# Mutating a nanobody against a nuclear transport factor 2 family protein

The target is a nuclear transport factor 2 family protein from Actinomycetes.

Target sequence: MTAASSPDHAAVLAVIHGMYANYMTGNRVGIDEVLADGFTMYDSAHTPLITGFDELNDVRAGRPSADGPPSEVLTEYDVHVSVDDDLAIAAYMLRVDFPDRPGAAPEICRVTAVMRRVDASWRIIHLHEDVLPAEVLAS

Starting nanobody, numbered sequentially along the chain: QVQLVESGGGLVQPGGRLRLSCAASGFTDPIYVVQWYRQSPGTERELVAAIAGYGDVTDYGDSVKGRFTISRDNAKTTVYLEMNSLKPEDTATYYCSALTVGKRYWGRGTQVTVSS

Backbone model:
Amino acid sequence: MTAASSPDHAAVLAVIHGMYANYMTGNRVGIDEVLADGFTMYDSAHTPLITGFDELNDVRAGRPSADGPPSEVLTEYDVHVSVDDDLAIAAYMLRVDFPDRPGAAPEICRVTAVMRRVDASWRIIHLHEDVLPAEVLAS
Amino acid sequence: QVQLVESGGGLVQPGGRLRLSCAASGFTDPIYVVQWYRQSPGTERELVAAIAGYGDVTDYGDSVKGRFTISRDNAKTTVYLEMNSLKPEDTATYYCSALTVGKRYWGRGTQVTVSS
């Protein structure tokens, strides 16, 4: 008998899924609502560890801005969630497609999200995203 | 055939309202985001509203926030744009766009004219 998803597993999955839906519509407020105060992040396009919203917003300001949502399609898959009381780890793959750039290869990322439940809400305390190099994908 | 068909445009007085529809058919791949864009002659195409192909996640351009509402039906075959408190500057051709993994699709557009 395999373990079934718990209510906490479902809630963690919903936060992850919702974060990418918010990204794809351009709803930055919705993304930030699931990041905990004092969160840390390794972003796939930024070498140093990002600590907190001030640093995240500095990184965001250094990128080309566009009106409206990004044109990328983000799909999480092979999601594994471990829950221990008020702490959870989600480890998953993220595929990024670029439909407005014909012929562009998708990016495949490994992602780890560490989350804590606070007042019935799960929030990300650490996120690690790295793009796999093409030679790794070919092996 | 993959199609996006907009409808519901027309002539309306300032302060009026309209409901645009975007009917999607023939898609075999999942639709991740549906967007409404608008364009007036001599301007660049402007994003108006977006809705995720799943969930209730939406976003709006600053110029329409609070006045326009994007939604979809329970069968998720039609996306709507409810346009309230219309202004002359809302006059434009409104286009529906659907984003899939492989391609962005566009409808042919529907004209909205806000004029006394």

All structures and outcomes here are computed predictions rather than measurements, so real binding may differ.

## A50N

Q: What happens when A50N puts a larger, polar side chain in the binder's CDR2?

A: The mutant is predicted to bind far worse. A50 rests against target T25, whereas with asparagine the nanobody cannot be placed reliably. There may be room here for a methyl group but not an amide. The starting sequence remains the working design.

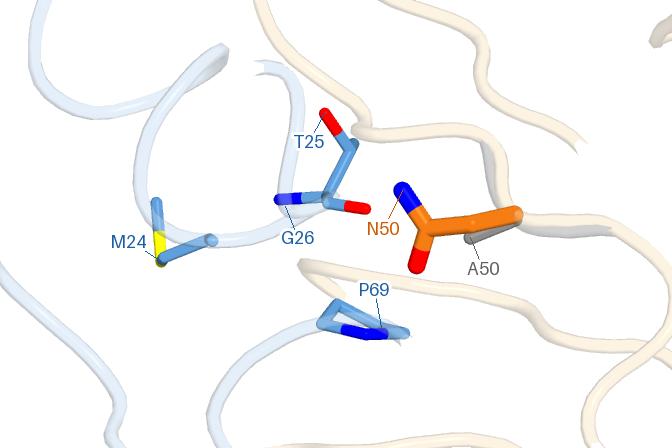
A50N overlaid on the earlier pose, with the old side chain gray, the new one orange, and target M24, T25, G26 and P69 blue. In every panel, a dashed line is a polar contact in that particular model; the description keeps to bonds found in a majority of the models.

## Y32F and Y54F

Q: Y32F in CDR1 and Y54F in CDR2 each remove a hydroxyl. How does the mutant rank?

A: It ranks far worse and is dropped. Y32 lies against target M24 and V73, and Y54 grazes target H17, but the mutant has no dependable binding position. The original contacts do not explain why either hydroxyl would matter, and neither mutation can be blamed alone.

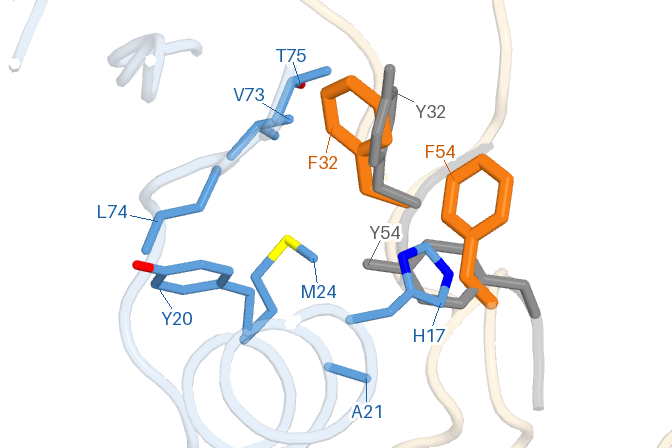
Y32F and Y54F overlaid on the earlier pose, near target H17, A21, M24 and V73.

## Y32K and G102R

Q: What is the effect of adding positive charges through Y32K in CDR1 and G102R in CDR3?

A: The pair is predicted to be advantageous, and both mutations enter the working design. K32 keeps the contact with target V73 but loses M24, while R102, like the glycine, only brushes target P99. Elsewhere, binder A52 gains target A21 and binder V57 leaves target T25. Positive charge may suit a surface carrying D97 and D100, though no new salt bridge appears and the two contributions cannot be separated.

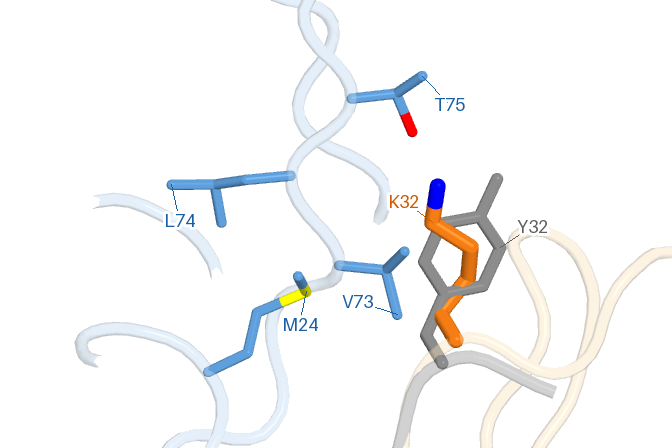
Y32K beside target M24, V73, L74 and T75.

## V57A and R104H

Q: How does the working design respond to V57A in CDR2 together with R104H in CDR3?

A: The mutant ranks worse and is set aside. A57 still touches target A21 and N22, as valine does. H104 stays against target D100, but a hydrogen bond replaces arginine's salt bridge. Since histidine is mostly neutral, the lost charge pairing is a plausible cause, although the smaller residue at 57 may contribute.

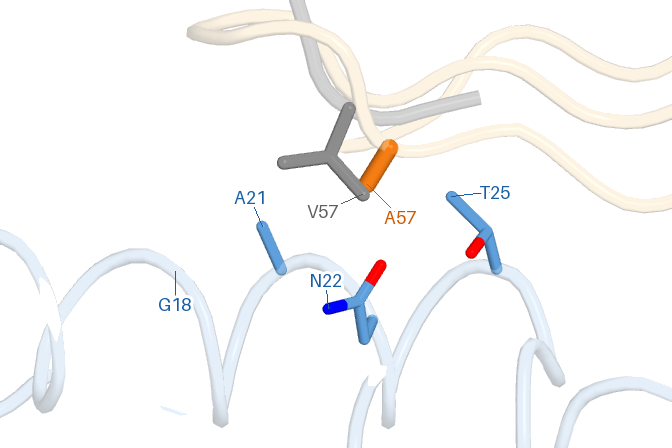
V57A with target G18, A21, N22 and T25.

## R104L

Q: What does the single CDR3 mutation R104L do?

A: It is predicted to be severely damaging, so arginine stays. R104 both lies against target D100 and pairs with its charge, while the leucine mutant yields no trustworthy complex. A hydrocarbon side chain offers a carboxylate neither charge nor hydrogen bonds, which probably accounts for the loss.

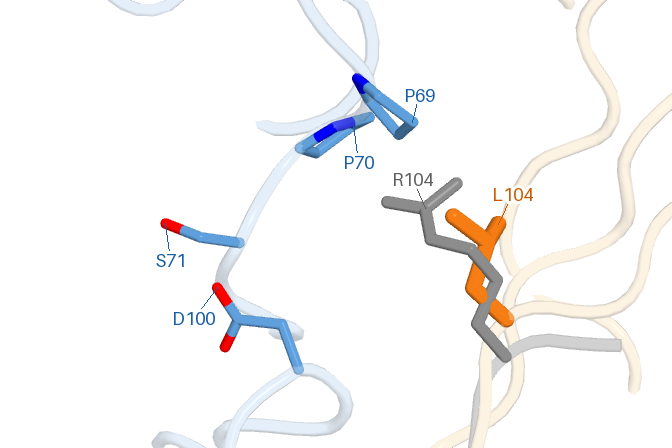
R104L with target P69, P70, S71 and D100.

## A52F and Y54W

Q: A52F and Y54W enlarge two CDR2 side chains. What is the result?

A: This mutant is predicted to bind much worse and is discarded. In the working design, A52 sits against target A21 and Y54 skims target H17. With the larger rings, the nanobody's placement becomes uncertain. Crowding against the target helix is a reasonable inference, but either mutation could be responsible.

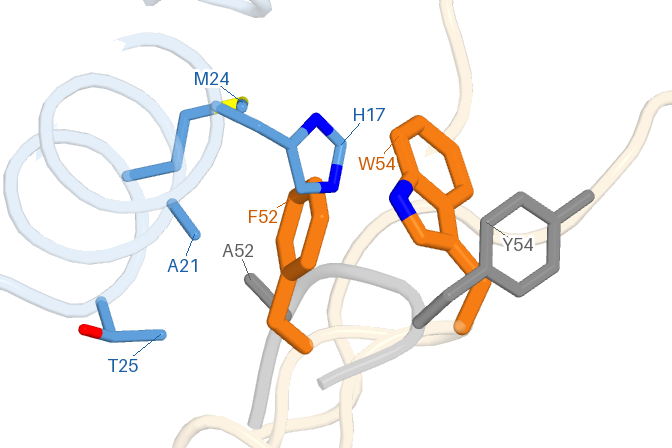
A52F and Y54W with target H17, A21, M24 and T25.

## R104Y

Q: How does R104Y, which brings a ring and a hydroxyl to CDR3, compare with the working design?

A: It ranks far worse, and R104 is retained. No reliable complex replaces the one with the salt bridge to target D100. Tyrosine can donate a hydrogen bond but is uncharged. Taken with the leucine and histidine mutants, this suggests that the position needs arginine's charge and reach.

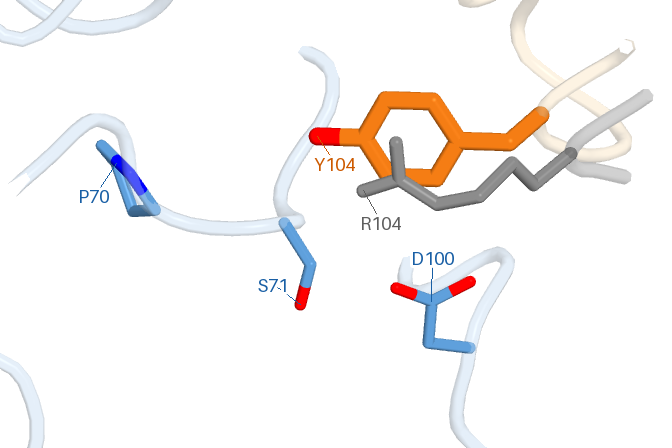
R104Y with target P70, S71 and D100.

## T58S

Q: What follows when T58S removes a methyl group in CDR2?

A: The mutation is predicted to be tolerated, ranking about the same, and the working design keeps threonine. The backbone hydrogen bond between T58 and target N27 gives way to glancing contacts with target T25 and N27. Meanwhile, binder Y54 settles against target A21 and M24, which may offset the loss.

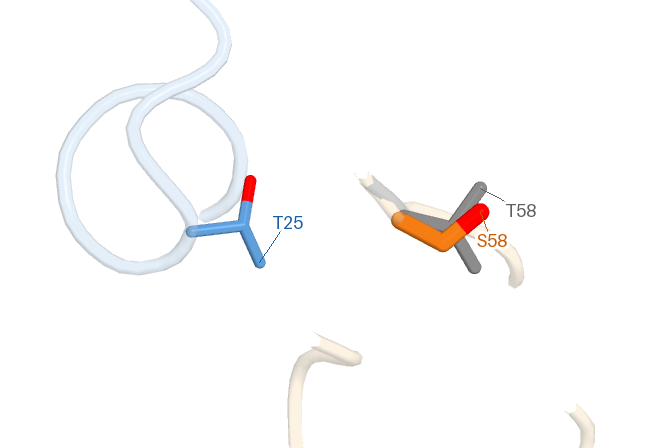
T58S beside target T25.

## K32H and R102L

Q: How does the binder fare with K32H in CDR1 and R102L in CDR3?

A: It is predicted to bind worse, so neither mutation is kept. Residue 32 still meets target V73 and residue 102 still grazes target P99, but binder A52 loses target A21. That lost contact or the reduced positive charge could explain the decline, and the mutations' separate effects are unknown.

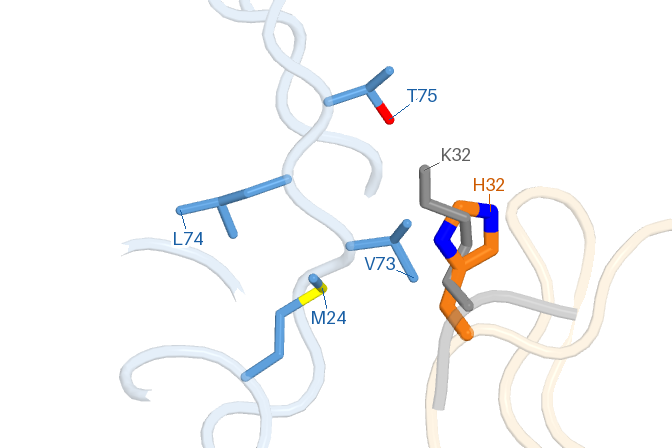
K32H with target M24, V73, L74 and T75.

## A52G

Q: A52G removes a CDR2 side chain altogether. Where does this mutant rank?

A: It ranks worse, and alanine stays. Glycine gives up the contact with target A21 and only brushes target T25. Binder V57 regains T25, evidently without making up the difference. Alanine probably fills a small space against the helix, and glycine may also loosen the loop. A tight space would fit the earlier mutant containing A52F too.

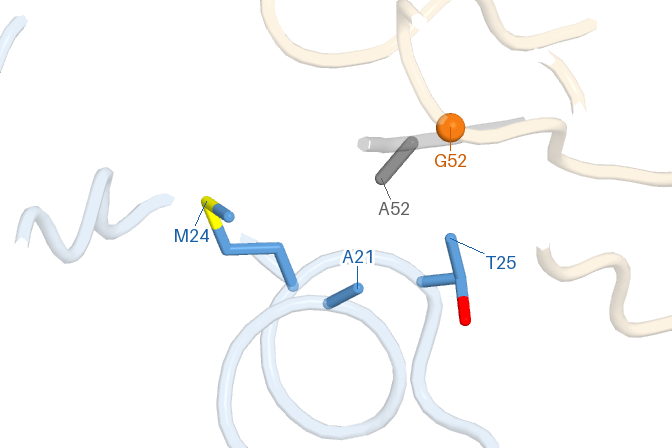
A52G with target A21, M24 and T25.

## V101Y

Q: What is expected of V101Y, a swap from a branched to an aromatic side chain in CDR3?

A: The mutation is predicted to be damaging and is not carried forward. Valine and tyrosine both lie against D97 on a target strand, so the contacts do not explain the difference. The extra bulk finds no new partner.

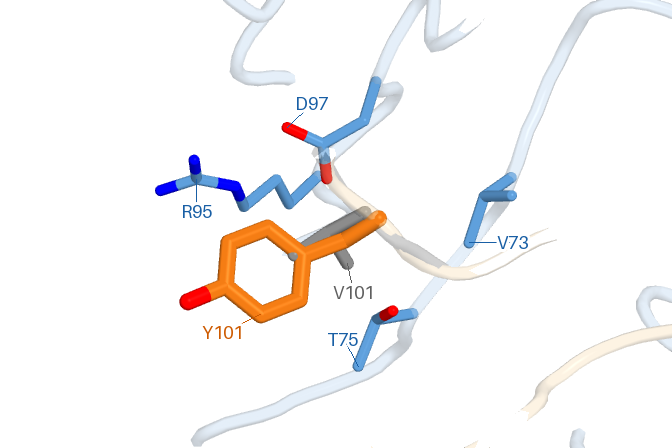
V101Y with target V73, T75, R95 and D97.

## V57Y

Q: What does the same swap do in CDR2, as V57Y?

A: Here the mutant is predicted to bind better, and it becomes the working design. Valine touches target A21 and N22, whereas tyrosine touches G18 and A21. Because target G18 has no side chain, it may leave a flat patch of helix that a ring can cover and that valine or alanine cannot reach.

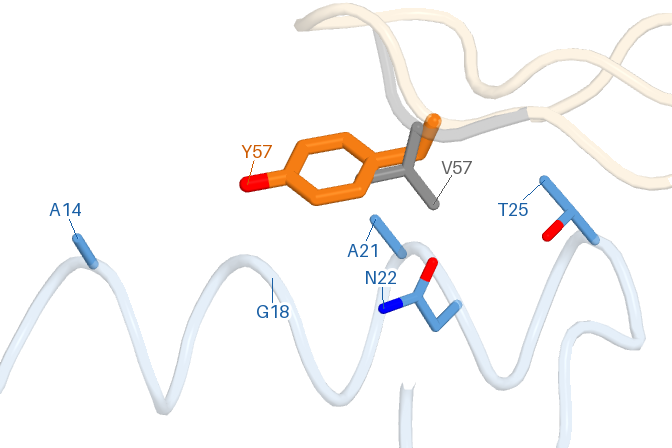
V57Y with target A14, G18, A21, N22 and T25.

## K32Y and R104H

Q: What happens when K32Y restores the CDR1 tyrosine alongside R104H in CDR3?

A: The combination ranks far worse and is rejected. The working design has K32 on target V73 and R104 paired with target D100, but the mutant has no convincing docked position. Y32 and H104 each appear in an earlier modelled complex, so removing both positive charges at once may be the problem.

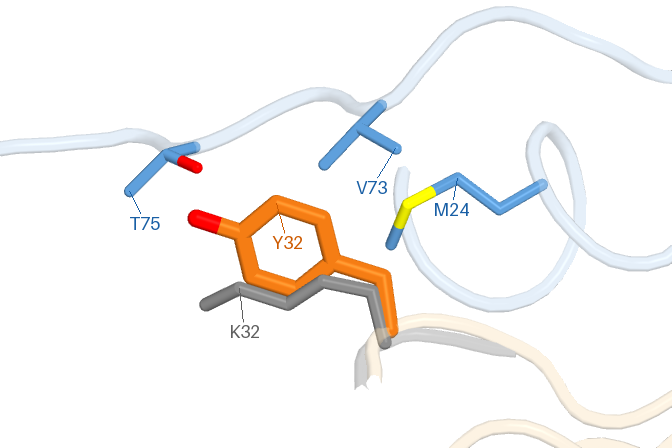
K32Y overlaid on the earlier pose, with target M24, V73 and T75.

## K32Y and Y57A

Q: And if K32Y is paired with Y57A in CDR2?

A: This pair is predicted to be highly damaging, leaving the working design unchanged. K32 meets target V73 and Y57 covers target G18 and A21, while the mutant's placement is too uncertain to assign contacts. It undoes parts of two earlier gains, so the missing ring, the missing charge or both could be at fault.

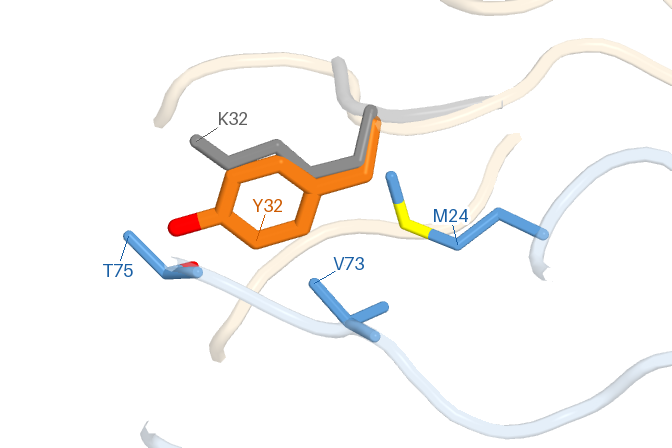
K32Y from this mutant overlaid on the earlier pose, near target M24, V73 and T75.

## G53S

Q: G53S adds a small polar side chain in CDR2. How does it rank?

A: It ranks better and joins the working design. Neither glycine nor serine makes a lasting contact with the target, but neighbouring binder Y54 now rests on target G18. The benefit is probably indirect: serine allows fewer backbone shapes and may steady the loop with Y54 facing the helix.

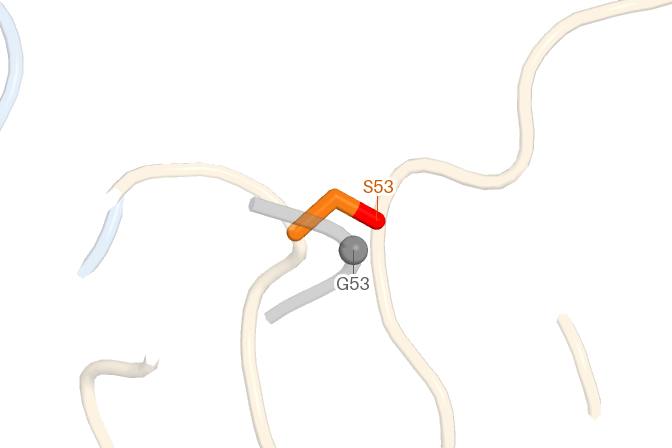
G53S, with no target residue near enough to be drawn.

## Y32K, G53S, V57Y and G102R together

The best design overall carries these four mutations. It is predicted to bind far better than the starting nanobody, and its interface is modelled with confidence.

Final sequence: QVQLVESGGGLVQPGGRLRLSCAASGFTDPIKVVQWYRQSPGTERELVAAIASYGDYTDYGDSVKGRFTISRDNAKTTVYLEMNSLKPEDTATYYCSALTVRKRYWGRGTQVTVSS

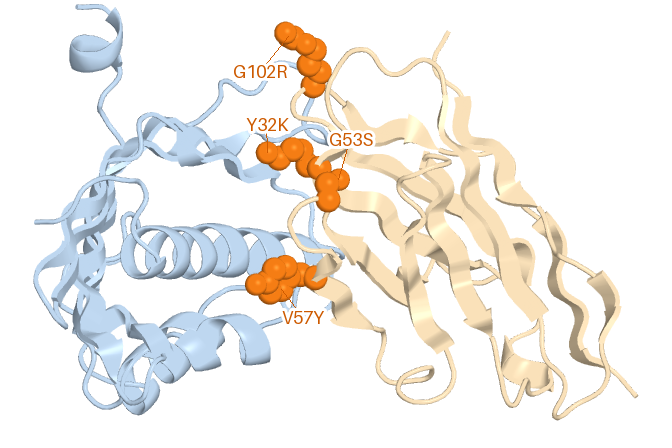
The final complex, with the target pale blue, the binder pale orange and the side chains that differ from the start as orange spheres.

## What this target wants from a binder

Along the target helix, the predictions favor a CDR2 that combines small residues with aromatic ones. Binder A50 and A52 fit against target T25 and A21, respectively. Binder Y54 covers target H17, G18 and A21, and binder Y57 covers target G18, A21 and N22. Serine is preferred over glycine at 53, apparently for loop shape. Nearby, binder T58 makes a backbone hydrogen bond with target N27, and binder D59 lies along target T25, G26 and N27.

In CDR3, the predictions favor arginine at 104, which forms a salt bridge with target D100 and, in the final design, a hydrogen bond to the backbone of target P70. Compact valine is preferred over tyrosine at 101, against target D97. Binder K32, on target V73, and R102 are favored as a positively charged pair.

Other binder contacts go untested: V33 with target M24, Q35 with the backbone of target P70, Y37 and L47 with target P69, and L99 with target S71, V73 and P99.

The predictions argue against uncharged replacements for binder R104, asparagine at 50, glycine at 52 and tyrosine at 101. They also disfavor enlarging 52 and 54 together, placing phenylalanine at both 32 and 54, or removing the charges at both 32 and 102.